Changes to an antibody Fv modeled against signal recognition particle 19 kDa protein

The target is the signal recognition particle 19 kDa protein of a Desulfurococcaceae archaeon: MSRELRFNRIVVYPAYFDANLTRKEGRRVPLHLAVPSPSLEHIFSTCKTLGLNPELEPDKTYPRCINAKGRIIIDKRGSKLKTLYLVANELRRTYRRGP

The starting Fv, numbered sequentially along each chain, is: VH: QVQLVQSGAEVKKPGSSVKVSCKSSGGSISDTTISWVRQAPGQGLDWMGGIFLDDLSPAYAQKFQGRVTISADIFSNTAYMELNSLTSEDTAVYFCARLTVLEDDELVSVWGQGTTVTVSS VL: QSALTQPPAVSGTPGQRVTISCSGSDSNIRYGEVNWYQQFPGTAPKLLIYSNNKRPSVVPDRFSGSKSGTSASLAISGLQSEDEAEYYCAAYDFRLDEWVFGGGTQLTVL

All structures and binding effects described here come from prediction, not from measurement.

1. The first mutant combines VH V101I with VL N35D/S51T. In the starting design, the first parent, V101 packs against target R96, N35 grazes target P99 and S51 has no steady contact. The predicted result against the parent is far worse. No reliable pose emerges, so the cause cannot be traced, and the parent stays.

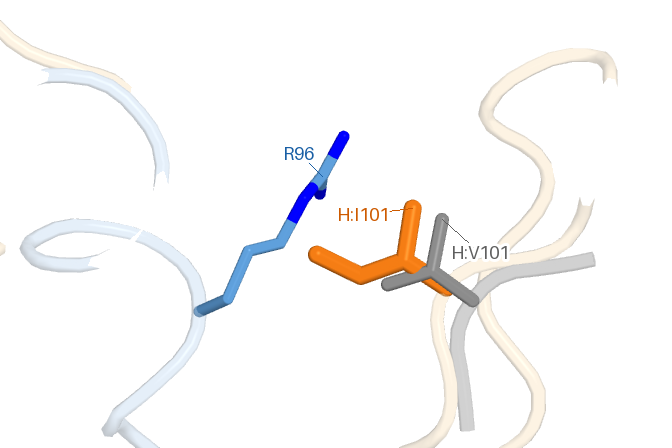
VH V101I near target R96, with the old side chain gray, the new one orange and the target blue. Dashes in these pictures mark polar contacts in a single prediction; only those that persist from model to model count as bonds in the text.

2. VH F52E/D55S is joined by VL F94T. F52 lies against target R93, R96 and R97, D55 forms a salt bridge with R93, and F94 rests on target E41 and H42. The mutant is thought to be less able to bind and is dropped. Its placement is uncertain, but giving up two aromatic surfaces and an ion pair is a plausible cause.

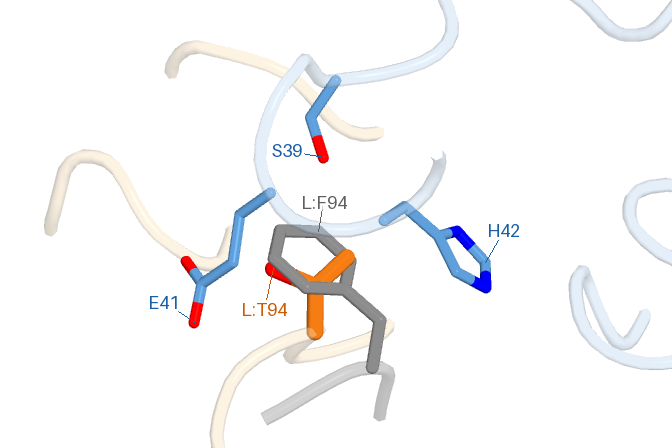
VL F94T beside target S39, E41 and H42.

3. VH I34F/S57D accompanies VL G32P. I34 has no steady contact, S57 hydrogen-bonds to target R97, and G32 brushes target Y95. This mutant should bind about as well as the parent, which is retained. D57 forms salt bridges with target R93 and R97, while VL Y31 and E33 lose contacts with Y95, so gain and loss may cancel.

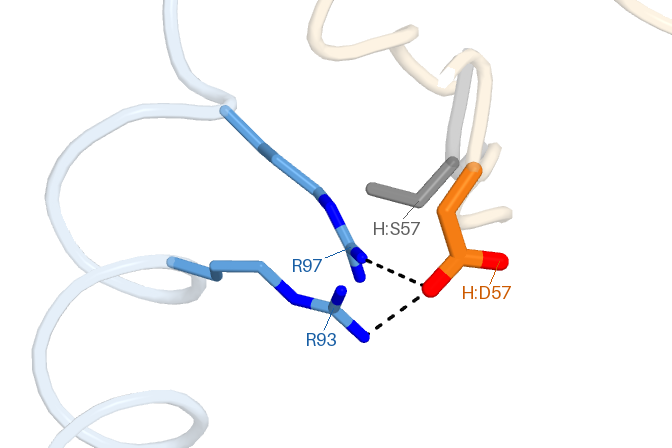
VH S57D with target R93 and R97.

4. VH A59V/L99R is paired with VL G32R. A59 packs on target R97, L99 skims target R96, G98 and P99, and G32 skims target Y95. Predicted binding is enhanced, and the mutant becomes the parent. V59 reaches target R93 and T94 as well as R97. VH R99 hydrogen-bonds to the backbone of R96 and P99, and VL R32 bonds to target H42 and the P36 backbone while packing on Y95. Longer side chains probably make use of underfilled space, though none can be credited alone.

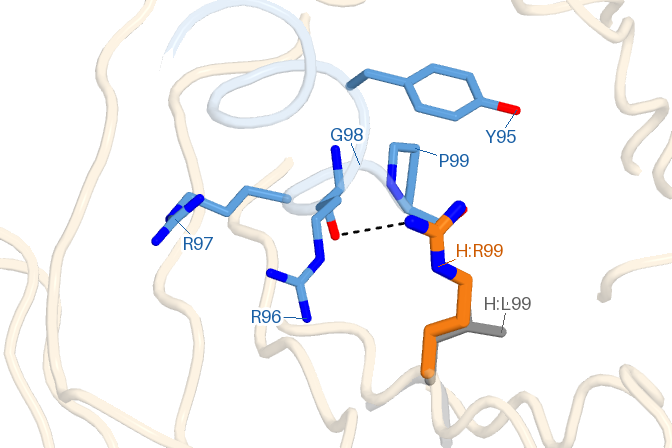
VH L99R alongside target residues Y95 through P99.

5. VH G50R replaces a glycine in CDR-H2 that only just meets target R97. The modeling suggests that binding loosens greatly, and the change is discarded. No dependable pose is found. A long cationic side chain may lack room here, or may be repelled by the target's arginines.

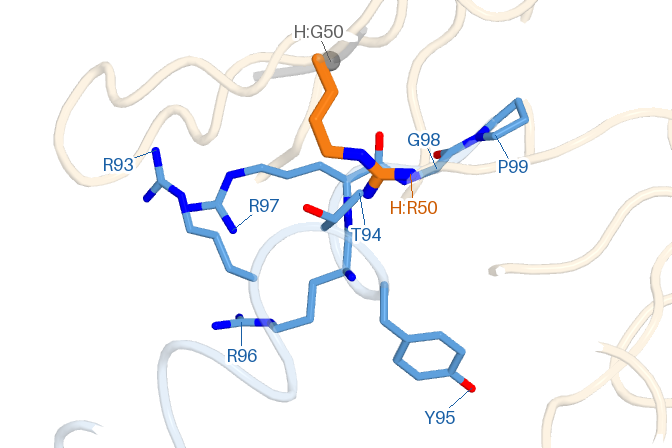
VH G50R against target residues R93 through P99.

6. VL Y92D alters a CDR-L3 tyrosine that packs on target T94 and Y95. Computed binding is far better than the parent's, and the change is carried forward. D92 still meets T94 and adds a salt bridge to target R97, while VH W47 moves from target P99 to R97 and VH D31 pairs with target R92. A small polar side chain seems to suit this spot better than a bulky ring, perhaps by letting the target settle differently.

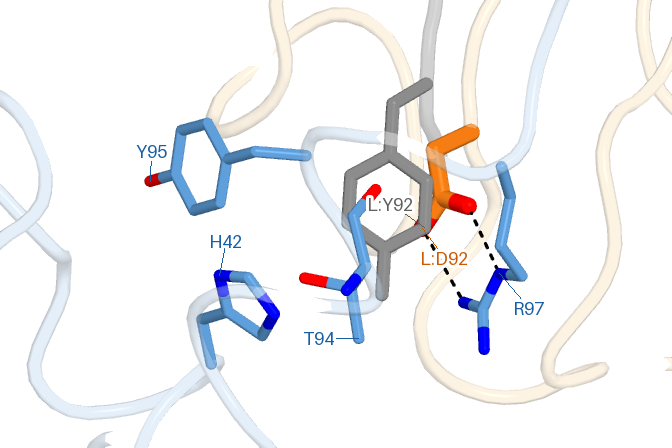
VL Y92D among target H42, T94, Y95 and R97.

7. VH S35V comes with VL Y31N/E33W. S35 hydrogen-bonds to the target R97 backbone and packs on P99, Y31 rests on target S39 and E41, and E33 grazes target P36. The mutant is expected to bind less well and is set aside. N31 bonds to S39 and E41, and W33 spreads over target V35, P36, H42 and Y95. However, valine cannot make the serine's hydrogen bond, and VL R32 loses contacts with target T94 and Y95. These losses may outweigh the added surface.

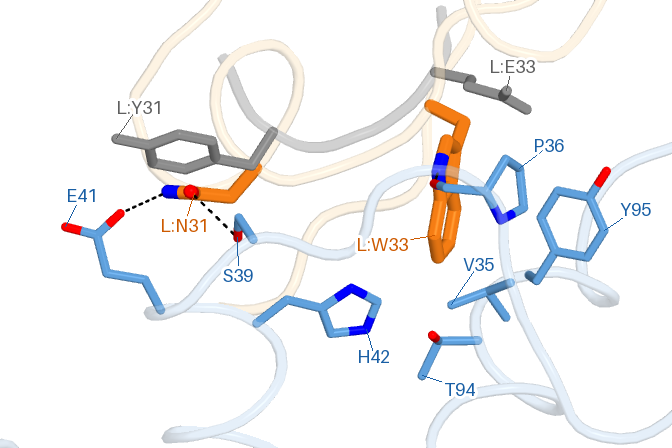
VL Y31N/E33W facing target V35, P36, S39, E41, H42 and Y95.

8. VH R99L restores the original leucine, alongside VL Y31N/D97E. R99 now bonds to the target Y95 backbone and packs on P99, Y31 lies on target S39 and E41, and D97 bonds to target T49 and pairs with R97. This mutant should bind far less tightly than the parent, which stays. Its pose is unresolved. Leucine's inability to donate a side-chain hydrogen bond may contribute, but the other changes could matter as much.

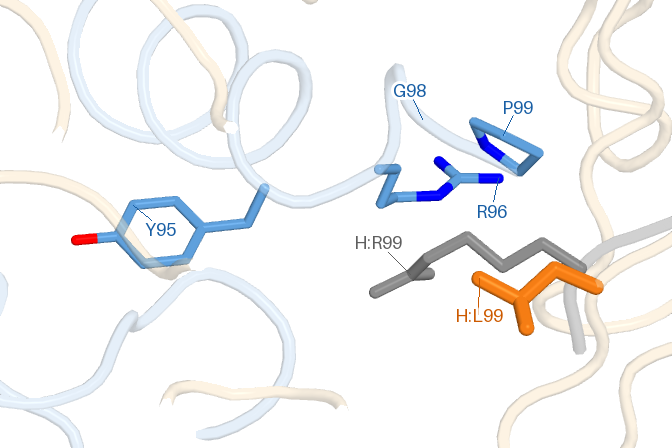
VH R99L near target Y95, R96, G98 and P99.

9. VH D55N swaps an acid for its amide where the parent has a salt bridge to target R93. Predicted binding is sharply reduced, and the aspartate is kept. N55 makes no steady contact, and VL Y31 and F94 lose packing on target E41 and S45, respectively. Because the two side chains are nearly the same size, the negative charge is probably what matters beside this arginine-rich helix.

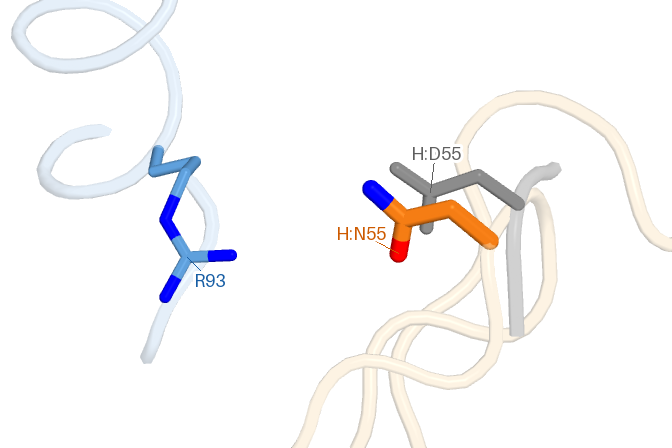
VH D55N and target R93.

10. VL D92N makes the same exchange at the residue that packs on target T94 and pairs with R97. The modeled complex suggests essentially unchanged binding, and the parent remains. The pose shifts, N92 has no steady contact, and new contacts include a hydrogen bond from VH D105 to target N20. The salt bridge thus appears dispensable, and the earlier gain may owe more to removing the tyrosine.

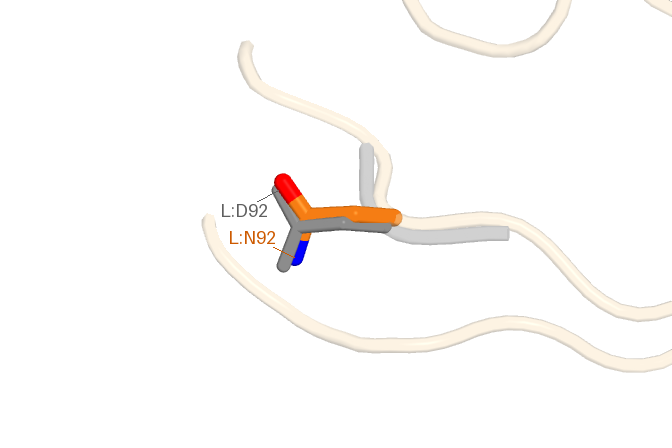
VL D92N, with no target residue near enough to be drawn.

11. VL Y31G removes the CDR-L1 ring that lies on target S39 and E41. The prediction is worse than for the parent, so tyrosine stays. G31 only brushes target Y95, and VL F94 loses its packing on target S45. The ring likely supplies useful surface, and glycine may also loosen the loop.

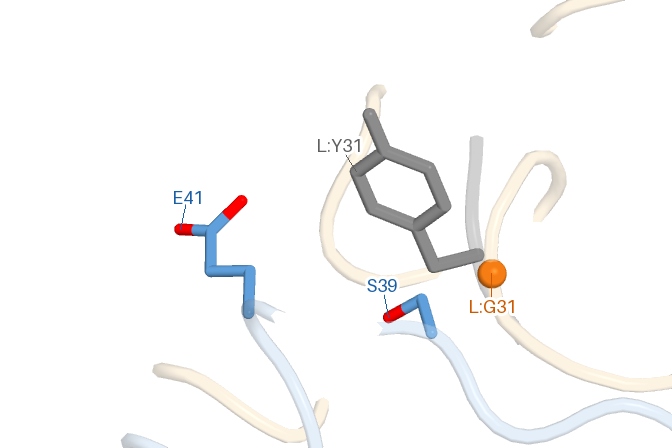
VL Y31G by target S39 and E41.

12. VH T33E/S35I/D55W changes three polar contacts: T33 and S35 hydrogen-bond to the backbone of target R96 and R97, respectively, and D55 pairs with target R93. The mutant is thought to be much less able to bind and is not kept. No credible pose results. Losing the D55 charge, already costly alone, may be enough, although larger residues could also crowd the target backbone.

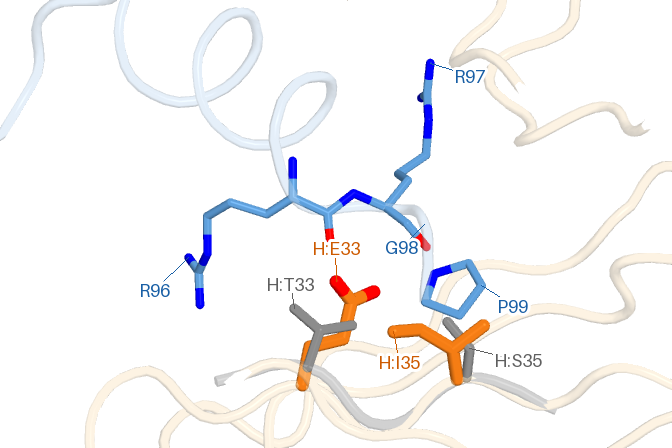
VH T33E/S35I next to target residues R96 through P99.

13. VH S109D alters a CDR-H3 serine in slight contact with target P99. The mutant should bind far more weakly than the parent, which is retained. With no trustworthy pose, the contacts offer no explanation. P99 ends the modeled chain, so repulsion from its terminal carboxylate is one possibility.

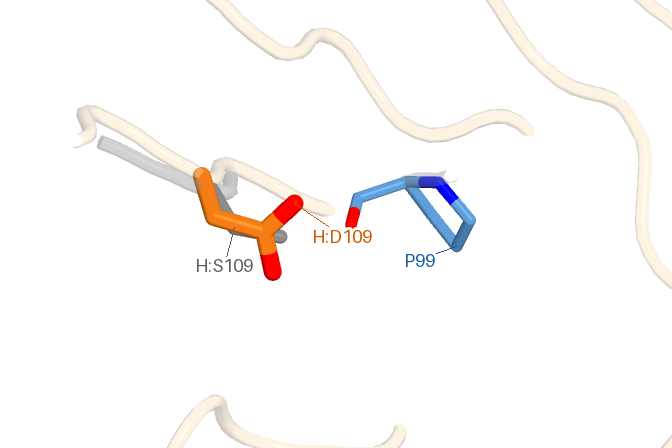
VH S109D close to target P99.

14. VL R32P/D92Y/E98A includes a return to the original tyrosine. R32 packs on target H42, T94 and Y95 and bonds to T94, D92 meets T94 and pairs with target R97, and E98 grazes R97. Binding is predicted to fall steeply, and the parent stands. P32 touches only Y95, Y92 only T94, and A98 nothing steadily. Undoing the favorable change at 92 probably contributes, as may the loss of the R32 hydrogen bonds.

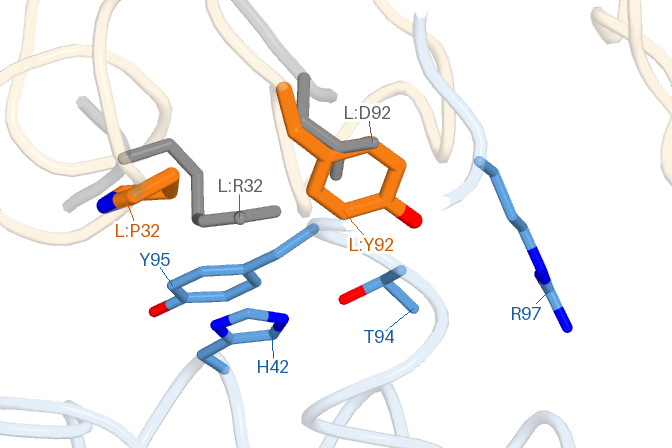
VL R32P/D92Y with target H42, T94, Y95 and R97.

15. VH R99K is combined with VL F94Y/E98I. R99 bonds to the target Y95 backbone and packs on P99, F94 contacts target E41, H42 and S45, and E98 grazes target R97. The modeling suggests tighter binding, and all three changes are kept. K99 bonds to the backbone of target R96 and G98, Y94 packs only on S45, and I98 still grazes R97. VH D54 gains a salt bridge to target R92 as VH D55 loses its bridge to R93. Lysine may fit the backbone better, but no change is tested alone.

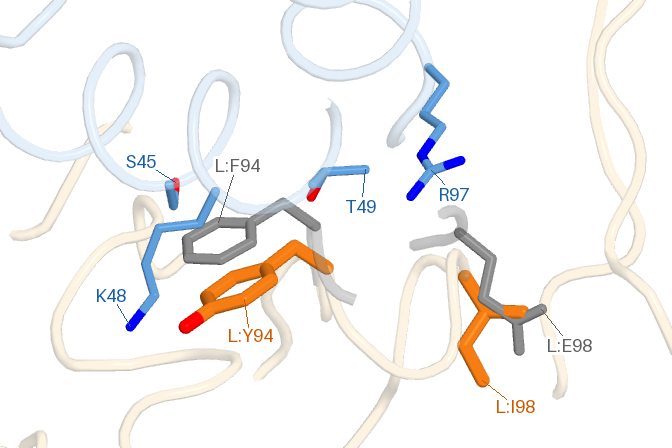
VL F94Y/E98I near target S45, K48, T49 and R97.

The best design carries VH A59V/L99K and VL G32R/Y92D/F94Y/E98I. It has a confidently modeled interface and is predicted to bind far better than the starting Fv: VH: QVQLVQSGAEVKKPGSSVKVSCKSSGGSISDTTISWVRQAPGQGLDWMGGIFLDDLSPVYAQKFQGRVTISADIFSNTAYMELNSLTSEDTAVYFCARKTVLEDDELVSVWGQGTTVTVSS VL: QSALTQPPAVSGTPGQRVTISCSGSDSNIRYREVNWYQQFPGTAPKLLIYSNNKRPSVVPDRFSGSKSGTSASLAISGLQSEDEAEYYCAADDYRLDIWVFGGGTQLTVL

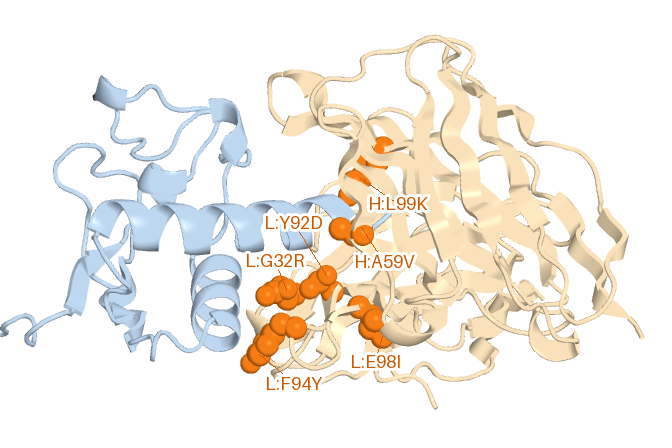
The final complex, with the target pale blue, the Fv pale orange and the changed side chains as orange spheres.

The predictions favor a binder that meets target R92, R93, R96 and R97 with acids, here VH D54 and VL D92 and D97, and with the aromatic faces of VH W47 and F52. VH D55 is also worth keeping, although its salt bridge is absent from the final model. VL 92 does best with a small polar residue, charged or not.

Along the backbone of target R96 to G98, the favored designs offer hydrogen-bond donors such as VH T33 and a lysine or arginine at VH 99. They surround target P99 with VH S35 and W111 and VL Y37 and W99. The patch around target E41, H42, S45 and Y95 is served by tyrosines at VL 31 and 94 and the long polar side chains of VL R32 and E33.

The clearest things to avoid are arginine at VH 50, asparagine at VH 55, aspartate at VH 109, glycine at VL 31 and tyrosine at VL 92. Hydrophobic replacements for VH S35 also fare poorly, though only in combination with other changes.